# Changing a minibinder against a Streptomyces Nudix hydrolase domain protein

The surface this binder covers is made of a helix, neighbouring strands and a little loop on a Nudix hydrolase domain-containing protein from Streptomyces. It mixes nonpolar side chains with charged groups and exposed backbone. The 69-residue minibinder meets it mainly with helices 1 and 3.

Target sequence: MAARHHGGPGAMNGGATVLAAGCVLWRRSPHRDGGIEICLVHRPKYDDWSHPKGKLKRGEDTLAAALREVLEETGHRCVPGTRLPTVRYVANERPKQVSYWAAEATSGSFAAGDEVDRIVWLPPAAARTRLTQPRDRALVDALLQALHTA

Starting binder: QLTKRELFQVLLESYIEKIRRLFPNNPRLRRRFIRKLRRIQRRFIGSSIEAAYREFSRAYNEAKRAAAQ

The two are predicted to dock like this:
């Protein structure tokens, strides 16, 4: 079992958990009355589609990281909503923990960068299909549940 | 690189946009709630983004109730 550096008692060799945060970024659909669209980002390094997210900076709280990564990766400002389930998996042989927030886009425009070269806005069903990883697809369902109960 | 102060400003601007959409034809209420958001940001400069978010969200909920009247 890897020890976590969270003020806990033990440490494990080299396997510190990577902490990241992001958003399931949504907007009211400009094409369908009453519908929503979800913003997905494409990373050319992995040729994948995912929700905007990134690693926490030293001392950064999770919401701050989520909002910063949304702005950096998509060019969009947003208003955060409900916290969504945390996602845990192994990447690059290290445990990773990604905290997610629902977030409604308010303004902005995308400009391609080194890490993210494209974004798309898709209805939930299409977004689920486009997302590369099953763990990211489940977050679409979590967003819909959060918006339904809000 | 975004500083914490710049991120607070970005969050404030996002809530201001929500207020503008909520009061398209009532500049008095629009100005009242925008001023409230700016006071919150000034009070919470140097605090966590999450603390500021809670106060912005509370103010926005007040604005939604006012818009529904």
């Amino acid at each position: 079992m890897a020890a976590r550096h969270h003020g806990g008692p033990g440490a494990m060799n080299g396997g510190a958990t990577v902490l990241a945060a992001g958003c399931v970024l949504w907007r009211r659909s400009p094409h369908r009355d009453g519908g929503i669209e979800i913003c997905l980002v494409h990373r050319p390094k992995y040729d994948d589609w995912s929700h905007p997210k990134g690693k926490l900076k030293r001392g950064e709280d999770t919401l701050a990281a989520a909002l910063r990564e949304v702005l950096e990766e998509t060019g969009h400002r947003c208003v955060p909503g409900t916290r969504l389930p945390t996602v845990r998996y192994v990447a690059n042989e290290r445990p990773k923990q990604v905290s997610y927030w629902a977030a409604e886009a308010t303004s902005g425009s995308f400009a391609a960068g080194d890490e993210v070269d494209r974004i798309v806005w898709l209805p939930p069903a299409a977004a689920r299909t486009r997302l590369t990883q099953p763990r990211d697809r489940a977050l679409v369902d979590a967003l819909l549940q959060a918006l339904h109960t809000a | 690189q975004l500083t914490k102060r710049e991120l607070f400003q970005v969050l404030l601007e996002s809530y201001i946009e929500k207020i503008r959409r909520l009061f398209p034809n009532n500049p008095r209420l629009r100005r009242r709630f925008i001023r409230k958001l700016r006071r919150i940001q000034r009070r919470f400069i140097g605090s966590s983004i999450e603390a500021a978010y809670r106060e912005f969200s509370r103010a926005y909920n007040e604005a939604k109730r006012a818009a529904a009247q």

All structures and binding outcomes described here are computed predictions rather than measurements. Each mutant is made from the running best, initially the starting binder, and compared with it.

## L7F+E13P+Y15K

Q: What happens when helix 1 takes phenylalanine, proline and lysine together?

A: The mutant is expected to be a much weaker binder. Binder Leu7 originally rests against target Ala64, Leu67 and Arg68, Glu13 against target Arg77, and Tyr15 against target Val79. The mutant cannot be placed reliably, so its contacts are unknown. Proline may disrupt the helix, but no change is isolated.

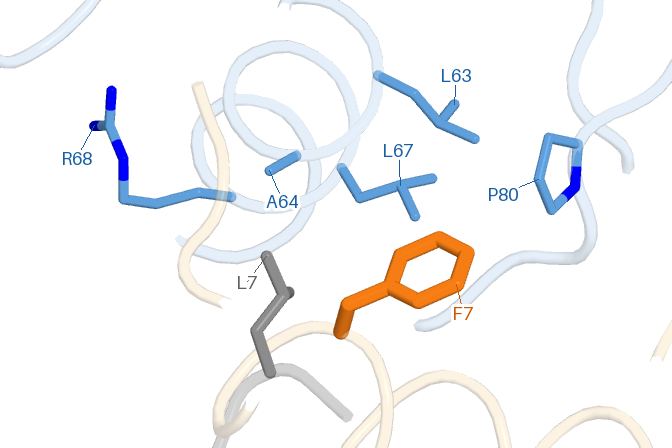
L7F overlaid on the earlier pose near target Ala64, Leu67 and Arg68, with the old side chain gray, the new one orange and target residues blue. Dashes in these pictures mark polar contacts in a single prediction; the discussion ignores those that don't recur across predictions.

## E13K+Y15F+Y53M

Q: How does reversing a charge and replacing a tyrosine on each contacting helix turn out?

A: A much weaker binder is expected. Binder Tyr53 had nestled against target Leu63 and Pro80 and hydrogen-bonded to the backbone of Pro80 and Gly81. Methionine lacks its hydroxyl, and binder Lys13 could repel target Arg77. With no dependable model of the complex, neither idea is confirmed, and Y15F may also contribute.

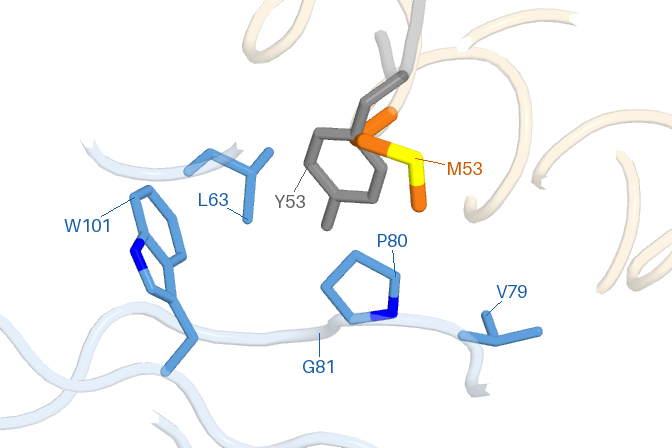
Y53M beside target Leu63, Pro80 and Gly81.

## L11I

Q: Does it matter if Leu11, on the binder's first helix, becomes its isomer?

A: Yes, this is expected to be a far weaker binder. Leucine fits against target Leu67 and Pro80, whereas the mutant finds no convincing bound position. Isoleucine is similarly nonpolar but branches closer to the backbone, which suggests that shape matters here.

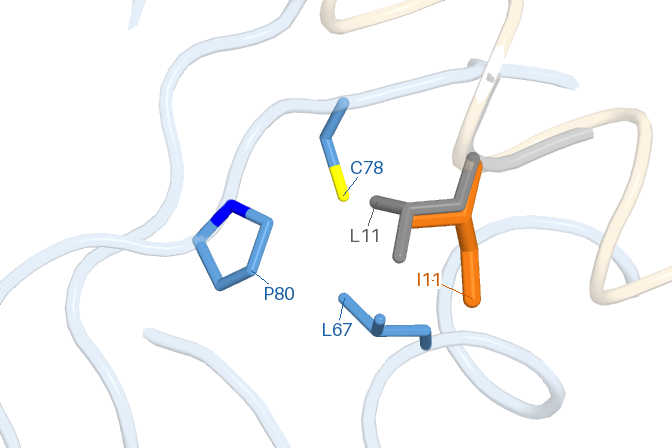
L11I with target Leu67, Cys78 and Pro80.

## L2I+Y15F+Y53K

Q: What about isoleucine in the opening loop, phenylalanine on helix 1 and lysine on helix 3?

A: The expected result is a much weaker binder. Before the changes, binder Leu2 touches target Arg68 and Leu71, while the two tyrosines cover target Val79, Leu63 and Pro80. The new contacts are uncertain. Lysine may suit that nonpolar patch poorly, though its share cannot be separated.

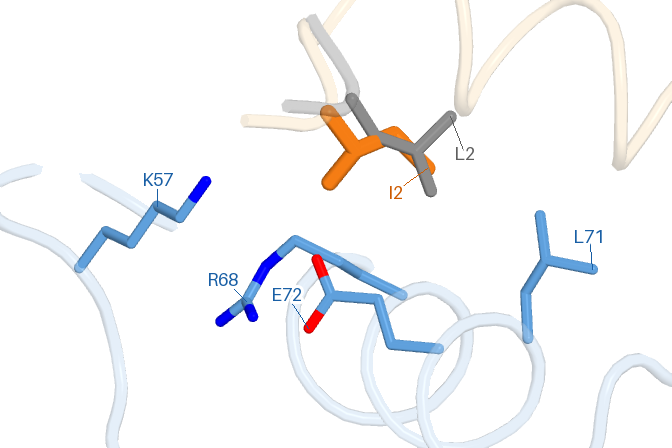
L2I overlaid on the earlier pose near target Arg68 and Leu71.

## E50R

Q: What does turning binder Glu50, on helix 3, from negative to positive do?

A: The mutant is expected to bind about as well, and is not kept. Arginine retains the contact with target Leu63, adding a salt bridge to Asp61 and a hydrogen bond to Thr62. Binder Glu13 also pairs with target Arg77. These gains may be offset: the arginine approaches positive target Arg83, binder Leu7 leaves target Arg68, and binder Ile49 loses its backbone hydrogen bond to target Asp61.

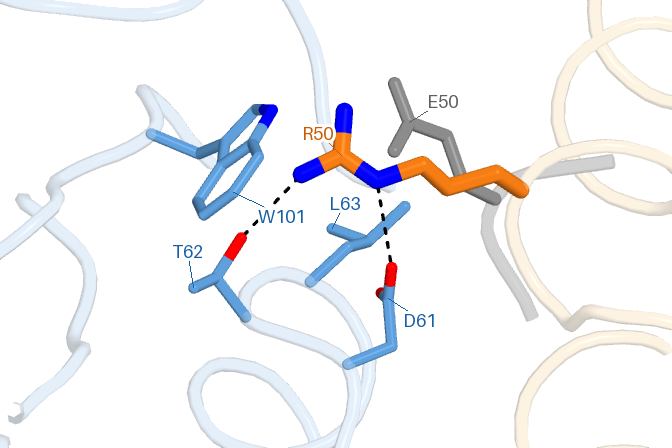
E50R with target Asp61, Thr62 and Leu63.

## Q1D+S14G+A59Q

Q: How do an acidic first residue, glycine in helix 1 and glutamine in helix 3 fare?

A: Together they are expected to make a much weaker binder. Binder Ser14 had touched target Cys78 and hydrogen-bonded to its backbone; glycine only grazes target Val79 and may loosen the helix. Binder Asp1 pairs with target Lys57 but nears negative Glu72, and binder position 59 stays out of steady contact. Helix 1 also loses packing against target Leu67, Leu71 and Thr106.

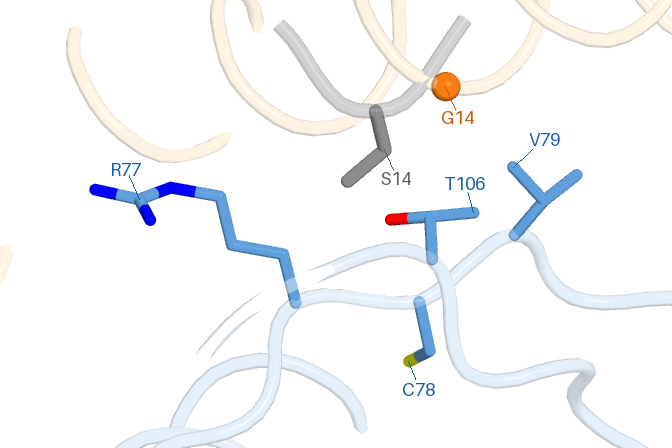
S14G near target Cys78 and Val79.

## E17Q+R21K+S48D

Q: What follows from two conservative changes on helix 1 and an aspartate in a loop?

A: A far weaker binder is expected. Binder Glu17 had leaned on target Thr106, and Arg21 had hydrogen-bonded to that residue's backbone. Glutamine merely brushes it, and lysine makes no lasting contact. Binder Asp48 brings a like charge near target Asp61, which serine had hardly touched. These costs plausibly outweigh the polar contacts gained elsewhere.

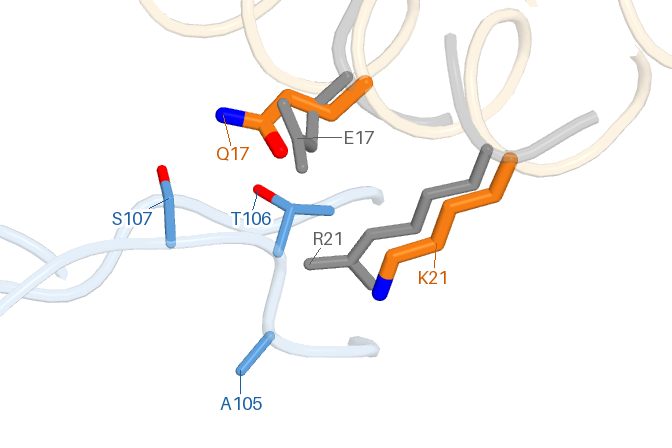
E17Q+R21K beside target Ala105, Thr106 and Ser107.

## L7M

Q: How does unbranched methionine compare with leucine at binder position 7?

A: The mutant is expected to be a weaker binder. Methionine still reaches target Leu67 and Arg68 but misses Ala64. Leucine's forked end probably fills this spot on the target helix more fully.

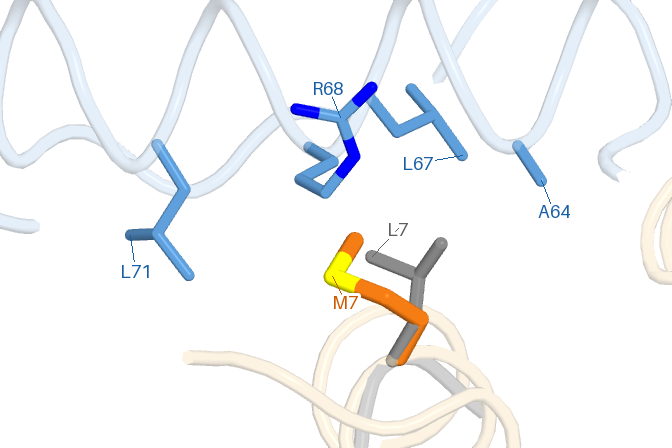
L7M against target Ala64, Leu67 and Arg68.

## S14T

Q: What if binder Ser14, on helix 1, gains a methyl group?

A: This mutant is expected to be a much weaker binder. Serine sits against target Cys78, bonded to its backbone, but the threonine version has no trustworthy placement. The hydroxyl is still present, so the added branch may crowd the target strand or suit the helix less well.

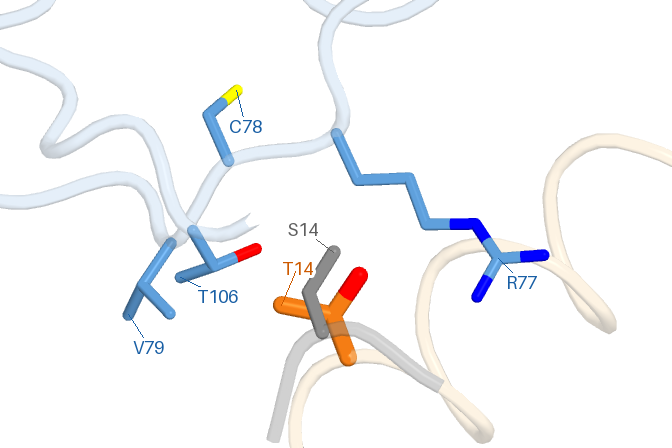
S14T near target Arg77, Cys78 and Val79.

## L7E+E17N+Y53P

Q: What comes of glutamate and asparagine in helix 1, with proline in helix 3?

A: The expectation is a far weaker binder. The old side chains covered the target's helix, Thr106 and Pro80, and no reliable complex shows what replaces those contacts. A charge at nonpolar binder position 7 and a proline inside a helix are both plausible causes.

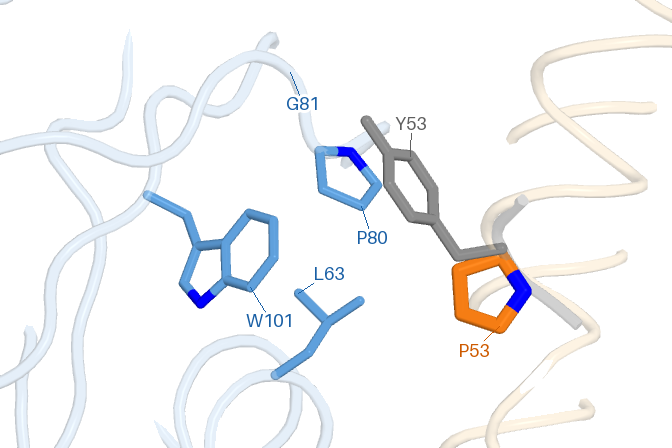
Y53P overlaid on the earlier pose near target Leu63, Pro80 and Gly81.

## L7I+E17N+Y53R

Q: How do the same positions respond to isoleucine, asparagine and arginine?

A: A much weaker binder is expected here too, and its bound position is unresolved. Arginine can donate hydrogen bonds but may not reproduce the tyrosine ring's fit on target Leu63 and Pro80. Altered packing at binder positions 7 and 17 could matter as much.

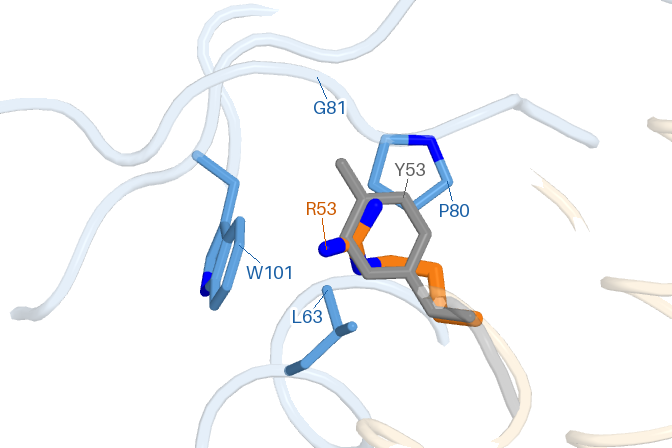
Y53R overlaid on the earlier pose near target Leu63 and Pro80.

## S14A

Q: What if binder Ser14 becomes alanine, which has no hydroxyl?

A: The mutant is expected to be a stronger binder, and becomes the running best. Alanine stays against target Cys78 without the hydrogen bond. Binder Glu13 gains a salt bridge to target Arg77, while binder Glu50 leaves target Leu63. A small, helix-favoring side chain seems to fit, where threonine may be too bulky and glycine too slight.

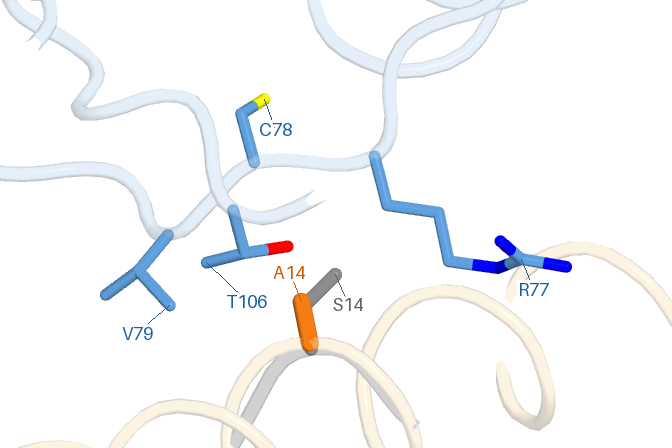
S14A near target Arg77, Cys78 and Val79.

## Y15F+I49M+Y60L

Q: With S14A carried forward, how do three nonpolar replacements across helices 1 and 3 fare?

A: They are expected to give a much weaker binder. In the running best, binder Tyr15 touches target Val79, binder Ile49 touches target Leu63 and Ala64, and binder Tyr60 has no regular partner on the target. The mutant's placement is too uncertain to identify a cause.

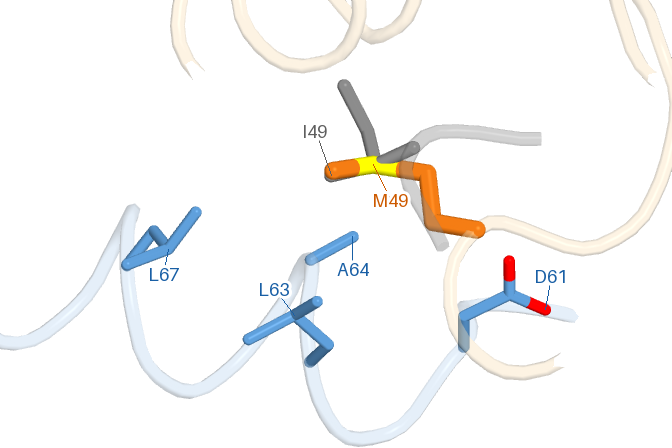
I49M near target Leu63, Ala64 and Leu67.

## K4L+Y15F+I49M

Q: What if K4L, early in helix 1, accompanies Y15F+I49M instead?

A: Again a far weaker binder is expected, with no dependable bound structure. Binder Lys4 had no steady hold on the target, so suspicion falls on the two shared changes, which face target Val79 and the target helix.

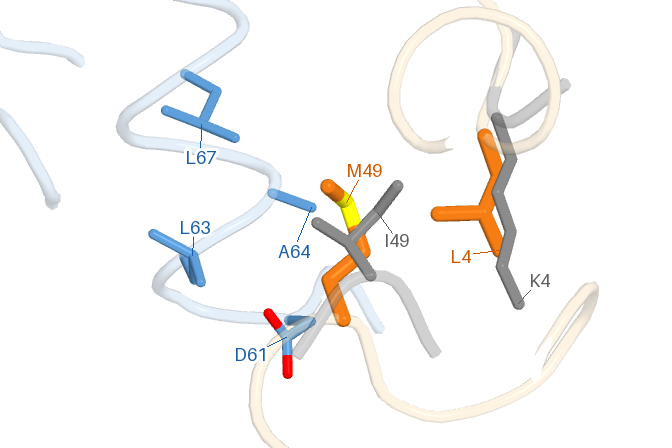
K4L+I49M, with target Asp61, Leu63, Ala64 and Leu67.

## Y15F

Q: What does changing binder Tyr15 to phenylalanine do alone?

A: By itself it is expected to produce a much weaker binder. The complex can no longer be modelled with confidence, so this change could account for the earlier results that include it. The contacts do not explain why: tyrosine simply lies against target Val79, with no modelled hydrogen bond to the target.

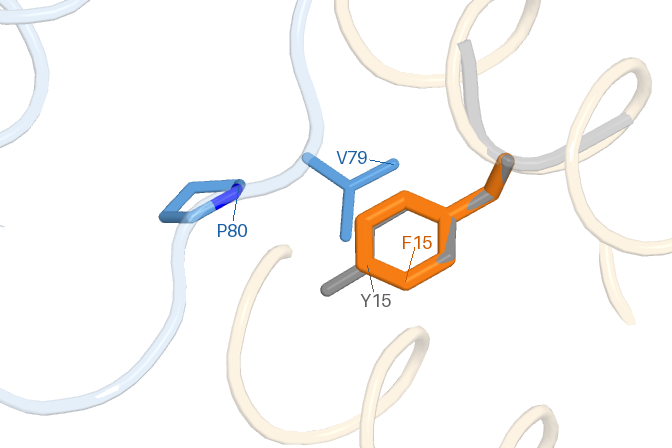
Y15F overlaid on the earlier pose beside target Val79 and Pro80.

## L2A+K18M+I49H

Q: How do alanine in the opening loop, methionine on helix 1 and histidine on helix 3 combine?

A: This is expected to be a much weaker binder. Binder Ala2 gives up leucine's packing on target Arg68 and Leu71. Binder Met18 still touches target Val79 and Thr106 but loses the salt bridge to Glu104. Binder His49 keeps target Ala64 and gains a backbone hydrogen bond to Asp61, yet leaves Leu63. Any of these losses could contribute.

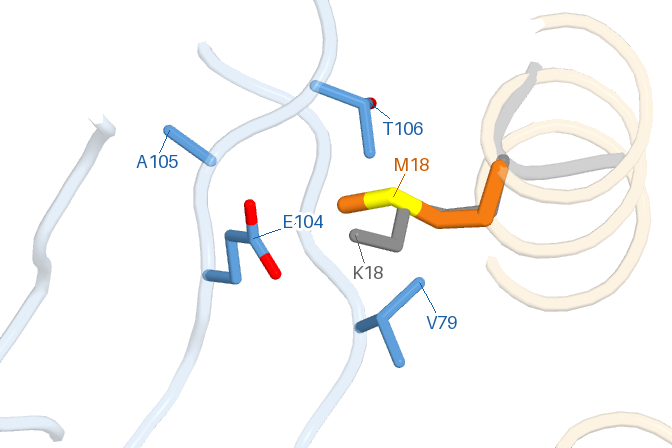
K18M with target Val79, Glu104 and Thr106.

## L2I+R20E+I49M

Q: What about isoleucine in that loop, a charge reversal on helix 1 and methionine on helix 3?

A: A stronger binder is expected, and all three changes join the running best. Binder Met49 keeps target Leu63 and Ala64, reaches Leu67 and makes a backbone hydrogen bond to Asp61. Binder Ile2 holds target Arg68 but not Leu71, and position 20 has no steady target contact before or after. Binder Arg21 loses its bond to target Thr106. Methionine's longer reach is a plausible explanation, but it is not tested alone.

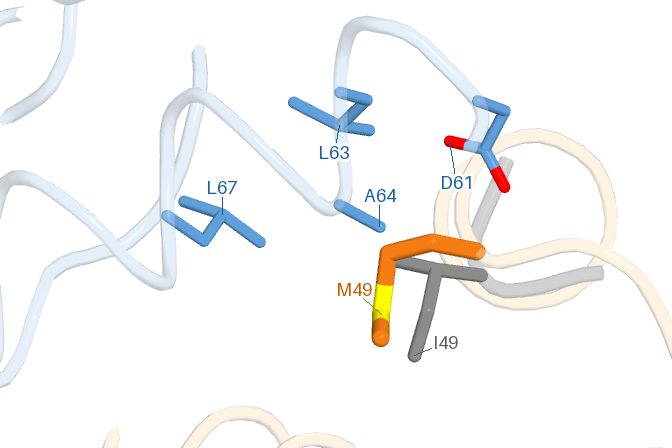
I49M with target Asp61, Leu63, Ala64 and Leu67.

## L7A+Y15W+E17D

Q: What happens when two helix 1 side chains shrink and another grows?

A: The mutant is expected to be a far weaker binder, and its contacts cannot be assigned. In the running best, binder Glu17 forms a salt bridge with target Arg77 and hydrogen bonds with Thr106 and Ser107. Aspartate may fall short of these, alanine offers the target helix less surface, and tryptophan may crowd target Val79.

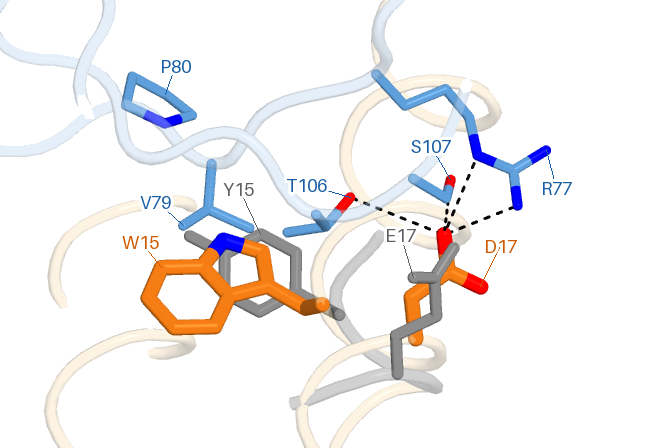
Y15W+E17D near target Arg77, Val79, Thr106 and Ser107.

## E13Y+Y15D+K18W

Q: What if two charged residues on helix 1 turn aromatic, and an aromatic one turns charged?

A: The outcome is expected to be a much weaker binder, with no credible bound arrangement. The rings cannot form the salt bridges of binder Glu13 and Lys18 to target Arg77 and Glu104, and aspartate seems a poor partner for target Val79. Their separate effects are unknown.

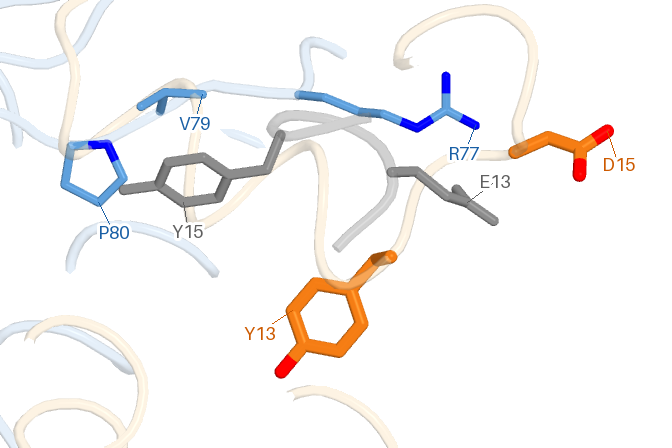
E13Y+Y15D overlaid on the earlier pose near target Arg77 and Val79.

## L2I+S14A+R20E+I49M

The best design overall carries these four changes. It has a confidently modelled interface and is expected to be a stronger binder than the start.

Final binder: QITKRELFQVLLEAYIEKIERLFPNNPRLRRRFIRKLRRIQRRFIGSSMEAAYREFSRAYNEAKRAAAQ

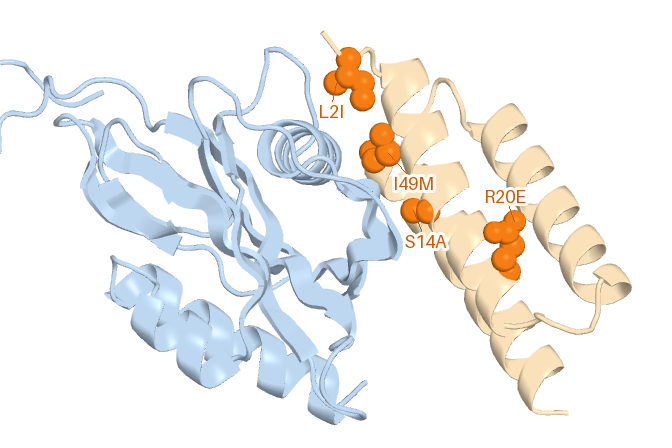
The final complex, with the target pale blue, the binder pale orange and the side chains of L2I+S14A+R20E+I49M as orange spheres.

## What this target wants

The predictions favor closely fitted nonpolar packing over target Leu63, Ala64, Leu67 and Cys78 through Pro80. Single changes give the clearest guidance for the binder: leucine at 7 and 11, small alanine at 14, and tyrosine, hydroxyl included, at 15.

Contacts and combined changes suggest more tentatively a long nonpolar side chain at binder position 49 and tyrosine at 53, which both packs and bonds to the target backbone. They also favor glutamates at binder positions 13 and 17 facing target Arg77, and lysine at 18 facing target Glu104.

The predictions argue against branching near the backbone at binder positions 11 and 14 and, less directly, against prolines in the helices or charges on the nonpolar patch. Extra polar contacts need not improve predicted binding, and even a conservative change can cost a great deal.